Designing a minibinder for a bacterial protein-tyrosine-phosphatase

How does a small helical protein grip a surface that mixes oily side chains with hydroxyl groups, histidines and a charged arginine? Covering nonpolar atoms is generally favorable, but a buried polar group needs compensation for the water it loses. This is the problem posed by a site spanning helices and loops on our target, a protein-tyrosine-phosphatase from a Planctomycetota bacterium.

Target sequence: MLIAAVCTGNTCRSPMLERLLHRALNERGLVDFSVVSAGVAASDGDPASAHAITCMSDYGIDLSDHRSRHISHLDLPRVQLFITMSDRHAALLRSLGVDAERIVVAGEEEGIPDPFGGAIDDYKGAAQSLAQVAEDFAAAAEARKHSH

Starting binder, 93 residues: MSVMEEFEEFARERFEKVKDKLKTKEDMRSFLSSILKEFFGFSDDLIDKILGPFLKLWTDEDIKNEPDRVLEAFLLQLEEFFEYHGVKISRNQ

Computed backbone of the complex, before any changes:
């Protein structure tokens, strides 16, 4: 199952979710999942933001080798689930013809606030929310696998 | 009304006059380039950075059959582009 985390620049929220979700799935032995990330306005090849790298190191995740990608690099029909950081990201995906059933906005109603340009604590708050999103998804996926 | 909202109205108004003639990605690119130049005065280099990745998302069939959806996706992506890349915008002239 291919999952794509989508934010604006692919340097903050979506690379953090990509790695957190990949780890949460692997820790549960759910090896049939692949996780990627992209940004709706990303430049290609940028590193993750320094604050995102610092936050992920506190989770034991090395984000320093992440390189950003524009969403045009994704094969949209192959992605079985999009996890977006905001309603605007979801609206763009729907405009691209992605069925609403394949799109989930991370977190509660408003998504995950953009920490870009903020202090380390803004990134820590986003990382904590994204870790919870990853954990909830992986737990639900594990429960579904065991019900068969 | 914000500059982005003024652009969106401008873009939709110009689009309605030409949408039945847009048949290919190049037709759409020429249209989008013209409104970006007219309204904002953007350089060809900036326009290429905006439109290159965006147009890879679509086919000629999408342009021909669903040009309204292509325009609305463009407006959504453009706002994200301006915010993320820190592009300062004002109406040309």
């Amino acid at each position: 199952m291919l999952i794509a985390a989508v934010c604006t620049g692919n340097t903050c929220r979506s690379p953090m979710l990509e790695r957190l979700l990949h780890r949460a799935l692997n820790e549960r032995g759910l090896v049939d999942f692949s996780v990627v990330s992209a940004g709706v306005a990303a430049s290609d090849g940028d590193p993750a933001s320094a604050h995102a790298i610092t936050c992920m190191s506190d989770y034991g995740i090395d984000l320093s080798d992440h390189r950003s990608r524009h969403i045009s690099h994704l094969d949209l029909p192959r992605v079985q689930l999009f996890i977006t950081m905001s309603d605007r990201h979801a609206a763009l995906l729907r405009s691209l013809g992605v069925d609403a059933e394949r799109i989930v906005v991370a977190g509660e109603e408003e998504g995950i606030p953009d920490p870009f340009g903020g202090a380390i604590d803004d990134y820590k708050g986003a990382a904590q929310s994204l870790a919870q999103v990853a954990e909830d998804f992986a737990a639900a996926a594990e429960a579904r696998k065991h019900s068969h | 009304m914000s500059v982005m909202e003024e652009f969106e109205e401008f873009a939709r108004e110009r689009f309605e006059k030409v949408k039945d003639k847009l048949k290919t990605k190049e037709d759409m690119r020429s249209f989008l380039s013209s409104i970006l130049k007219e309204f904002f005065g953007f350089s060809d280099d900036l326009i290429d950075k905006i439109l290159g990745p965006f147009l890879k998302l679509w086919t000629d069939e999408d342009i021909k059959n669903e040009p309204d959806r292509v325009l609305e996706a463009f407006l959504l992506q453009l706002e994200e582009f301006f915010e993320y890349h820190g592009v300062k915008i004002s109406r040309n002239q």

Every structure and binding verdict here comes from computation rather than experiment. Each design makes substitutions in the current lead, the best binder so far.

1. What does reversing a charge in the binder's fifth helix do, as in E72K? Result: Predicted binding is stronger, and this design becomes the current lead. Neither the old glutamate nor the new lysine keeps a steady contact with the target, so the contacts do not explain the gain.

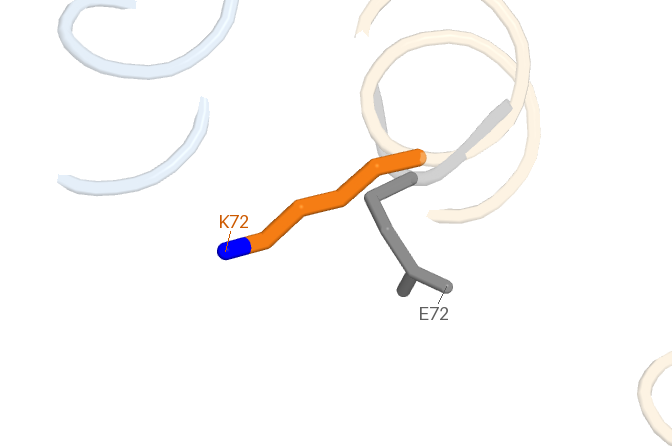
Close-up of E72K, with the old side chain gray and the new one orange; target residues, otherwise blue, are too distant to appear. These views use one predicted model apiece and draw its polar contacts as dashes; a bond that most other predictions lack is treated as absent in the text.

2. Suppose we pair P53G in helix 3 with Y84N in helix 5: what follows? Result: Predicted binding is much weaker. Binder Pro53 rests on target His70, which glycine only grazes. Binder Tyr84 lies against target Thr8, Gly9 and Phe116 and hydrogen-bonds to Thr11, whereas asparagine keeps only Thr8. Binder His85 also loses its hydrogen bond to the backbone of target Ala41. Some packing appears elsewhere, and either substitution could account for the decline.

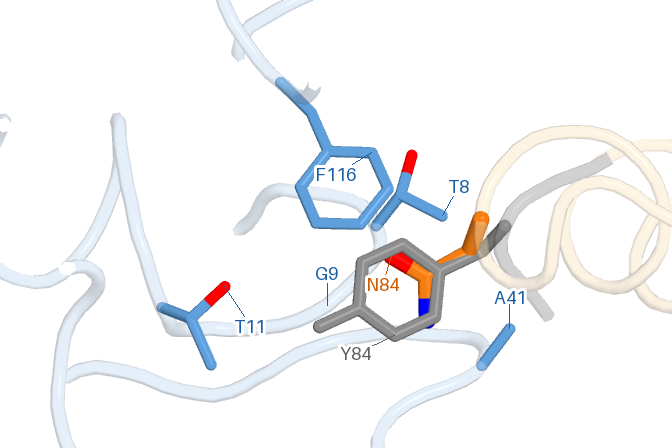
Y84N beside target Thr8, Gly9, Thr11, Ala41 and Phe116.

3. How does L76R, a charge in place of a hydrocarbon in helix 5, fare? Result: It weakens predicted binding. Both side chains lie against target Ala91 and Leu92. Those partners are nonpolar, so the likely cost is drawing a charged group out of water with nothing to pair it.

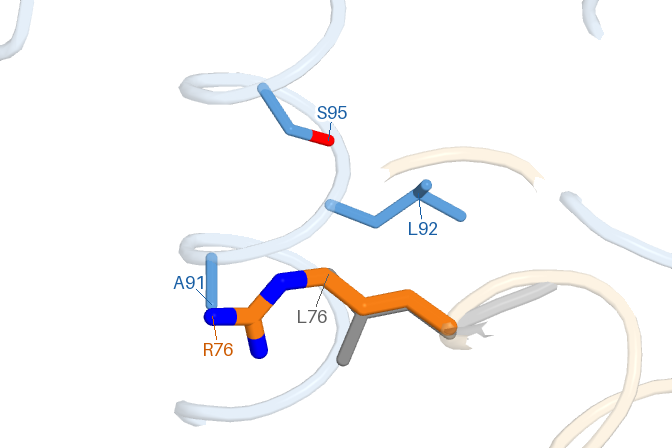
L76R with target Ala91, Leu92 and Ser95.

4. What about P53A alone? Result: Predicted binding is far weaker than for the current lead. Alanine still touches target His70, so a lost partner is not the explanation. Proline's ring may fit the histidine better, or its restricted backbone may set the local shape of helix 3.

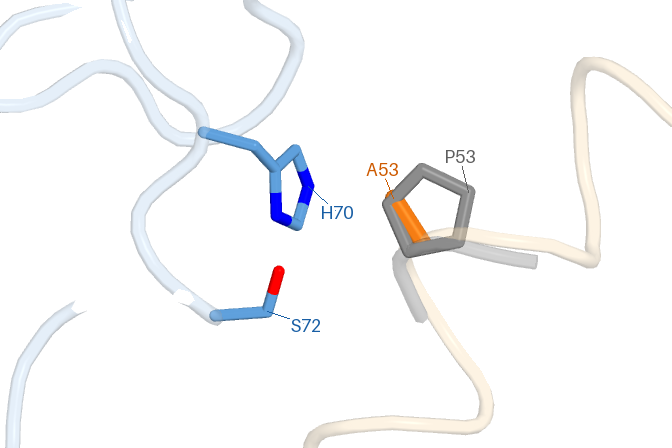
P53A near target His70 and Ser72.

5. Does moving a branch point matter, as L57I does in helix 3? Result: This design is predicted to bind more weakly. Binder Leu57 reaches target Ile71, Ser72 and Leu96, while isoleucine misses Ile71. The two isomers are similarly oily, which points to shape as the cause.

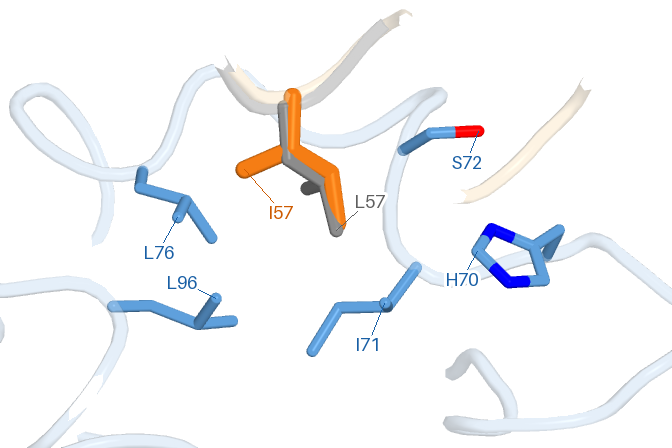
L57I among target His70, Ile71, Ser72, Leu76 and Leu96.

6. What happens when E80N puts a shorter, neutral amide in helix 5? Result: Predicted binding weakens sharply. Binder Glu80 hydrogen-bonds to target Thr8, sits against Thr8 and Val40, and forms a salt bridge with Arg88. Asparagine cannot be placed with confidence, so the idea that it falls short of these partners is tentative.

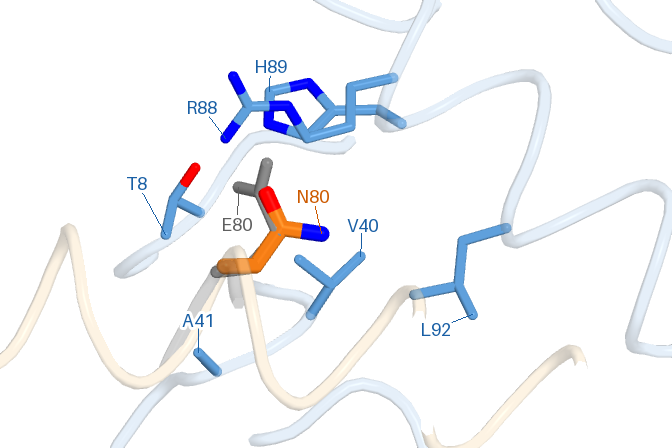
E80N with target Thr8, Val40, Arg88 and their neighbors.

7. How does the site respond to an aromatic ring, introduced by L57F? Result: Predicted binding is weaker. Phenylalanine keeps leucine's partners and adds the target's His70 and Leu76. Other contacts shift: binder Lys56 and Tyr84 gain packing, but binder Glu80 and Phe81 lose theirs on target Thr8 and Ala41, respectively. The larger ring may nudge the binder out of its preferred seating.

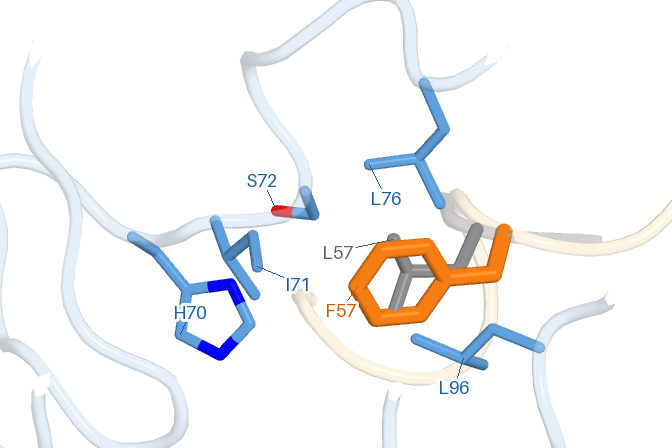
L57F among target His70, Ile71, Ser72, Leu76 and Leu96.

8. And if P53Y supplies a large side chain with a hydroxyl? Result: The design has weaker predicted binding. Tyrosine retains target His70, reaches Ser43 and Asp44, and hydrogen-bonds to both the side chain and backbone of Asp44. Such bonds compete with water, and perhaps they cannot repay the loss of proline's shape.

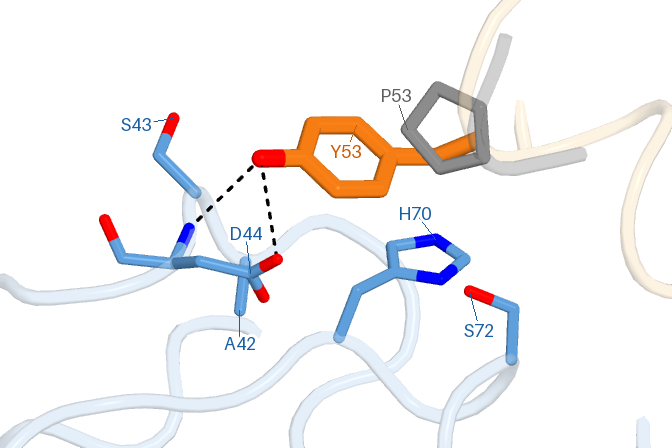
P53Y beside target Ala42, Ser43, Asp44, His70 and Ser72.

9. What comes of making helix 5 less polar with Q77M and Y84L? Result: Predicted binding is about the same, and the current lead stays. Binder Gln77 rests on target Leu92, while methionine only brushes Val40, Ala41 and Leu92. Leucine at binder position 84 keeps target Thr8 and Gly9 and adds Ala41, but gives up Phe116 and the Thr11 hydrogen bond. Binder Leu76 gains target Arg88, and binder His85 loses its hydrogen bond. Gains and losses may cancel.

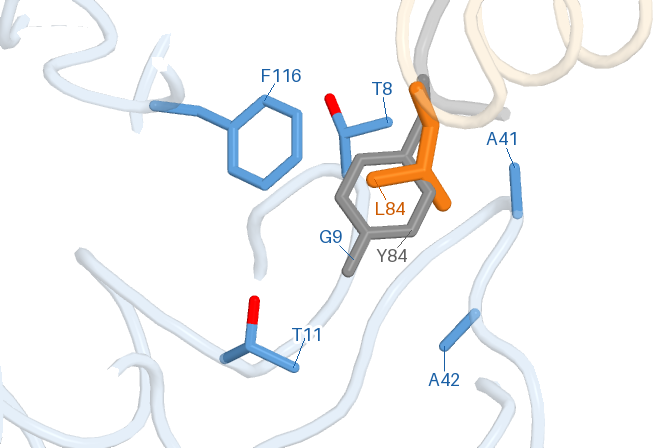
Y84L with target Thr8, Gly9, Thr11, Ala41, Ala42 and Phe116.

10. Where does E80S, a small alcohol for an acid, leave us? Result: Much weaker binding is predicted. Serine hardly reaches target Thr8, Val40, Ala41 or Arg88, and glutamate's hydrogen bond and salt bridge are gone. It probably leaves this space underfilled.

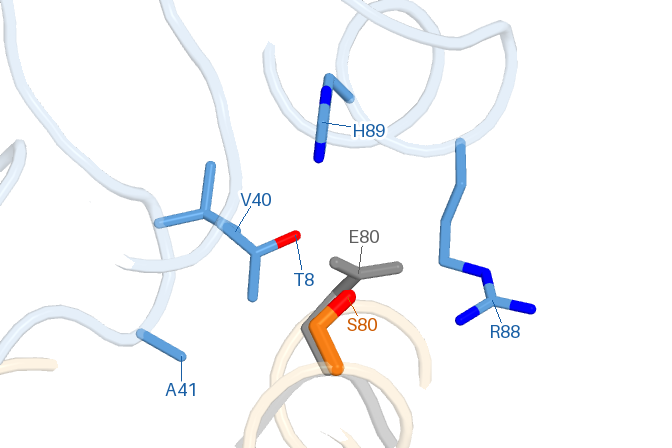
E80S facing target Thr8, Val40, Ala41, Arg88 and His89.

11. What if W58Y exchanges one aromatic for another in a binder loop? Result: Predicted binding becomes far weaker. Both rings touch target Leu96, although binder Phe81 loses its contact with target Ala41. That hints at a shift in seating, but the contacts do not readily explain so large a drop.

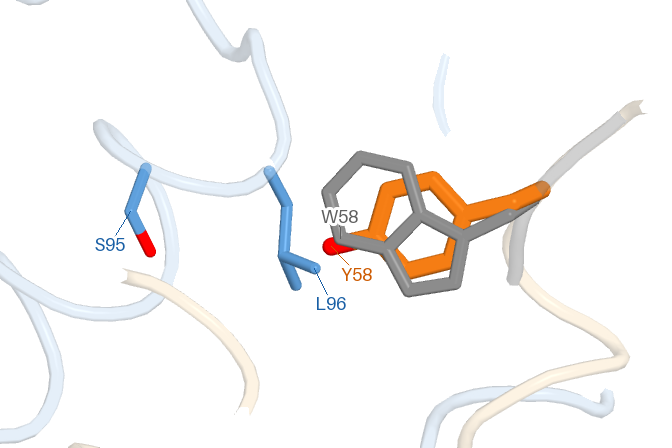
W58Y beside target Ser95 and Leu96.

12. What is the effect of R69M, which keeps a long side chain in helix 5 but removes its charge? Result: It greatly weakens predicted binding. Methionine lies against target Ser95 as arginine does, but lacks the hydrogen bond to that residue's backbone. The loss of either the bond or the positive charge could be responsible.

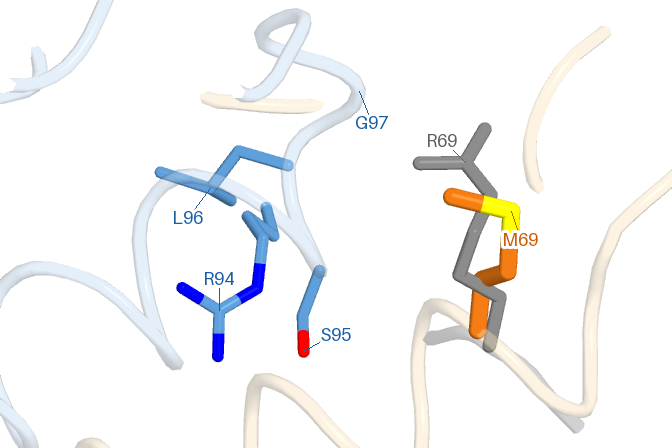
R69M near target Arg94, Ser95, Leu96 and Gly97.

13. What does E80F, a nonpolar ring for an acid, do? Result: Predicted binding is much stronger, making this the current lead. Phenylalanine gives up the hydrogen bond and salt bridge, but nestles among target Thr8, Val40, Arg88, His89 and Leu92. Nearby, binder Tyr84 trades its bond to target Thr11 for contact with Ala41, and binder Glu79 and Phe81 lose packing. Taken with asparagine and serine, this suggests that filling the space matters more than pairing a charge.

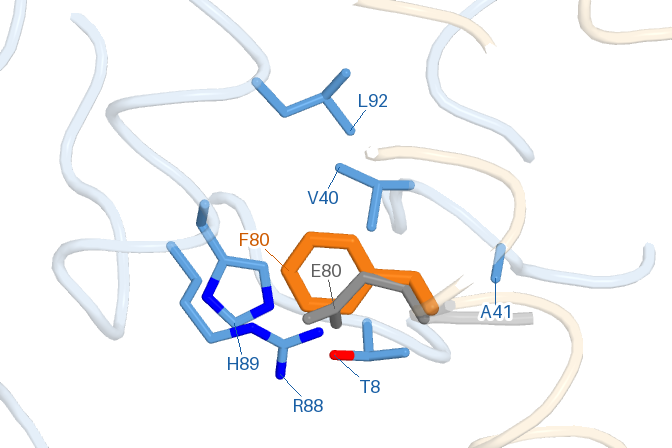
E80F among target Thr8, Val40, Ala41, Arg88, His89 and Leu92.

14. How does this lead respond to W58Y together with E83D? Result: The pair gives far weaker predicted binding. Tyrosine still meets target Leu96. In helix 5, binder Glu83 forms a salt bridge with target Arg88, which aspartate, one carbon shorter, scarcely reaches. Since W58Y alone is costly in design 11, we cannot assign the drop to the lost bridge.

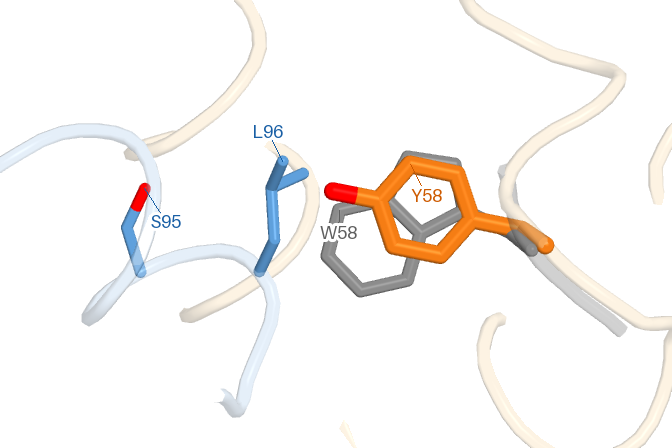
W58Y, here paired with E83D, near target Ser95 and Leu96.

15. What about combining W58I with Q77M? Result: Predicted binding is stronger, and both substitutions enter the current lead. Isoleucine only skims target Leu96, while methionine takes over glutamine's contact with target Leu92. Binder Leu57 now reaches target Leu76, and binder Ala73 reaches target Leu96. A smaller loop residue may let the helices settle closer, but neither substitution is tested alone.

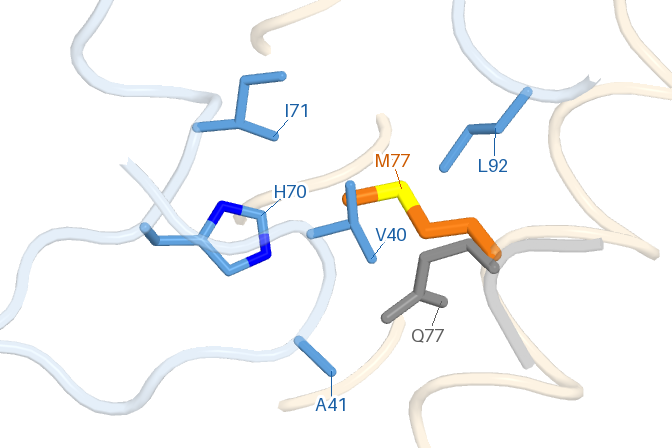
Q77M with target Val40, Ala41, His70, Ile71 and Leu92.

16. Does the kind of positive group matter, as in R69K? Result: Predicted binding is essentially unchanged, so arginine stays. Binder Arg69 now hydrogen-bonds to the backbones of target Ser95 and Leu96, whereas lysine simply rests on Ser95. Methionine and lysine both lack the bonding, so their different outcomes suggest that a charged, polar tip is what counts.

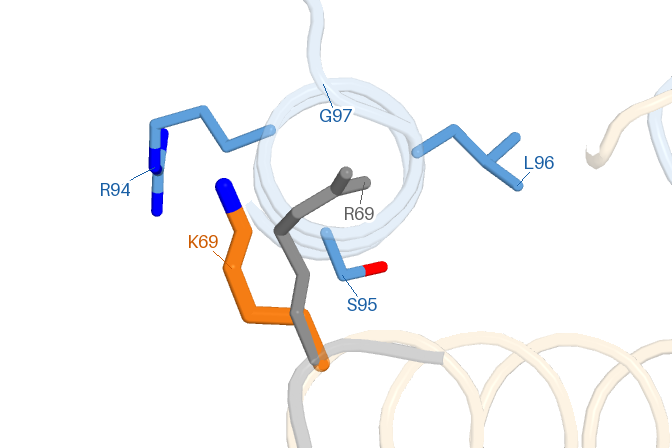
R69K near target Arg94, Ser95, Leu96 and Gly97.

17. What follows when K72Y replaces a charge with a phenol ring? Result: Predicted binding holds about level, and lysine is kept. In the current lead, binder Lys72 touches target Ser95, and tyrosine does likewise. Binder Arg69 loses its bond to the backbone of target Leu96, at no evident net cost.

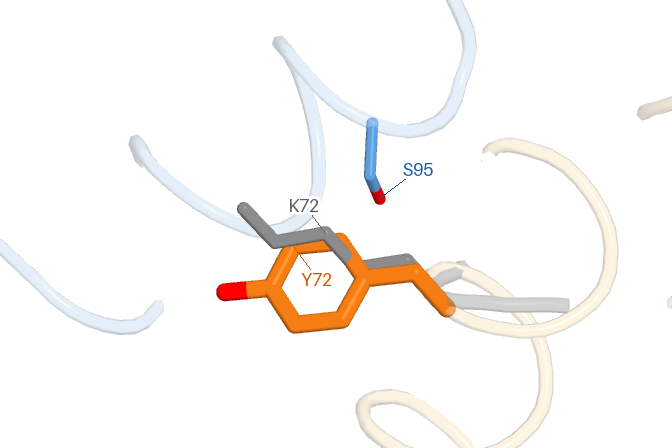
K72Y beside target Ser95.

18. And what of the larger ring system of K72W? Result: There is no appreciable change in predicted binding, and the current lead stands. Tryptophan makes only glancing contact with target Ser95, which suggests that lysine's packing there contributes little.

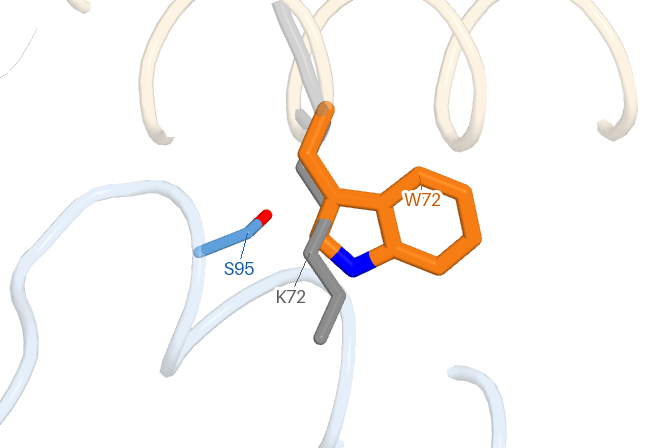
K72W beside target Ser95.

The best overall is design 15, carrying W58I, E72K, Q77M and E80F. Its predicted binding is much stronger than that of the starting binder, and its interface is modelled with confidence.

Final sequence: MSVMEEFEEFARERFEKVKDKLKTKEDMRSFLSSILKEFFGFSDDLIDKILGPFLKLITDEDIKNEPDRVLKAFLLMLEFFFEYHGVKISRNQ

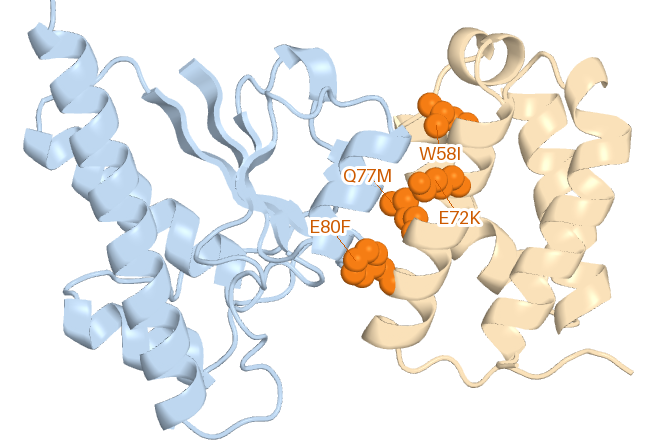
The whole final complex, with the target pale blue, the binder pale orange and the side chains that differ from the start as orange spheres.

What, then, does this target want? The predictions favor a helix 5 built around a large nonpolar side chain, binder Phe80, set among target Thr8, Val40, Arg88, His89 and Leu92. Binder Leu76 and Met77 extend the nonpolar cover over target Leu92, although the support for Met77 comes only in combination with binder Ile58. Toward one end, arginine or lysine suits binder position 69, beside target Ser95. Toward the other, binder Glu83 pairs with target Arg88, and binder Tyr84 and His85 meet the target's loops, though their separate contributions are untested. In helix 3, the predictions prefer proline at 53, against target His70, and leucine at 57, against target Ile71 and Leu96. Binder position 72 accepts lysine or an aromatic.

The predictions disfavor short polar side chains at binder position 80, arginine at 76, methionine at 69, glutamate at 72 and tyrosine at 58. They also argue against replacing binder Pro53 or Leu57 with a bulky ring, even one that touches more of the target.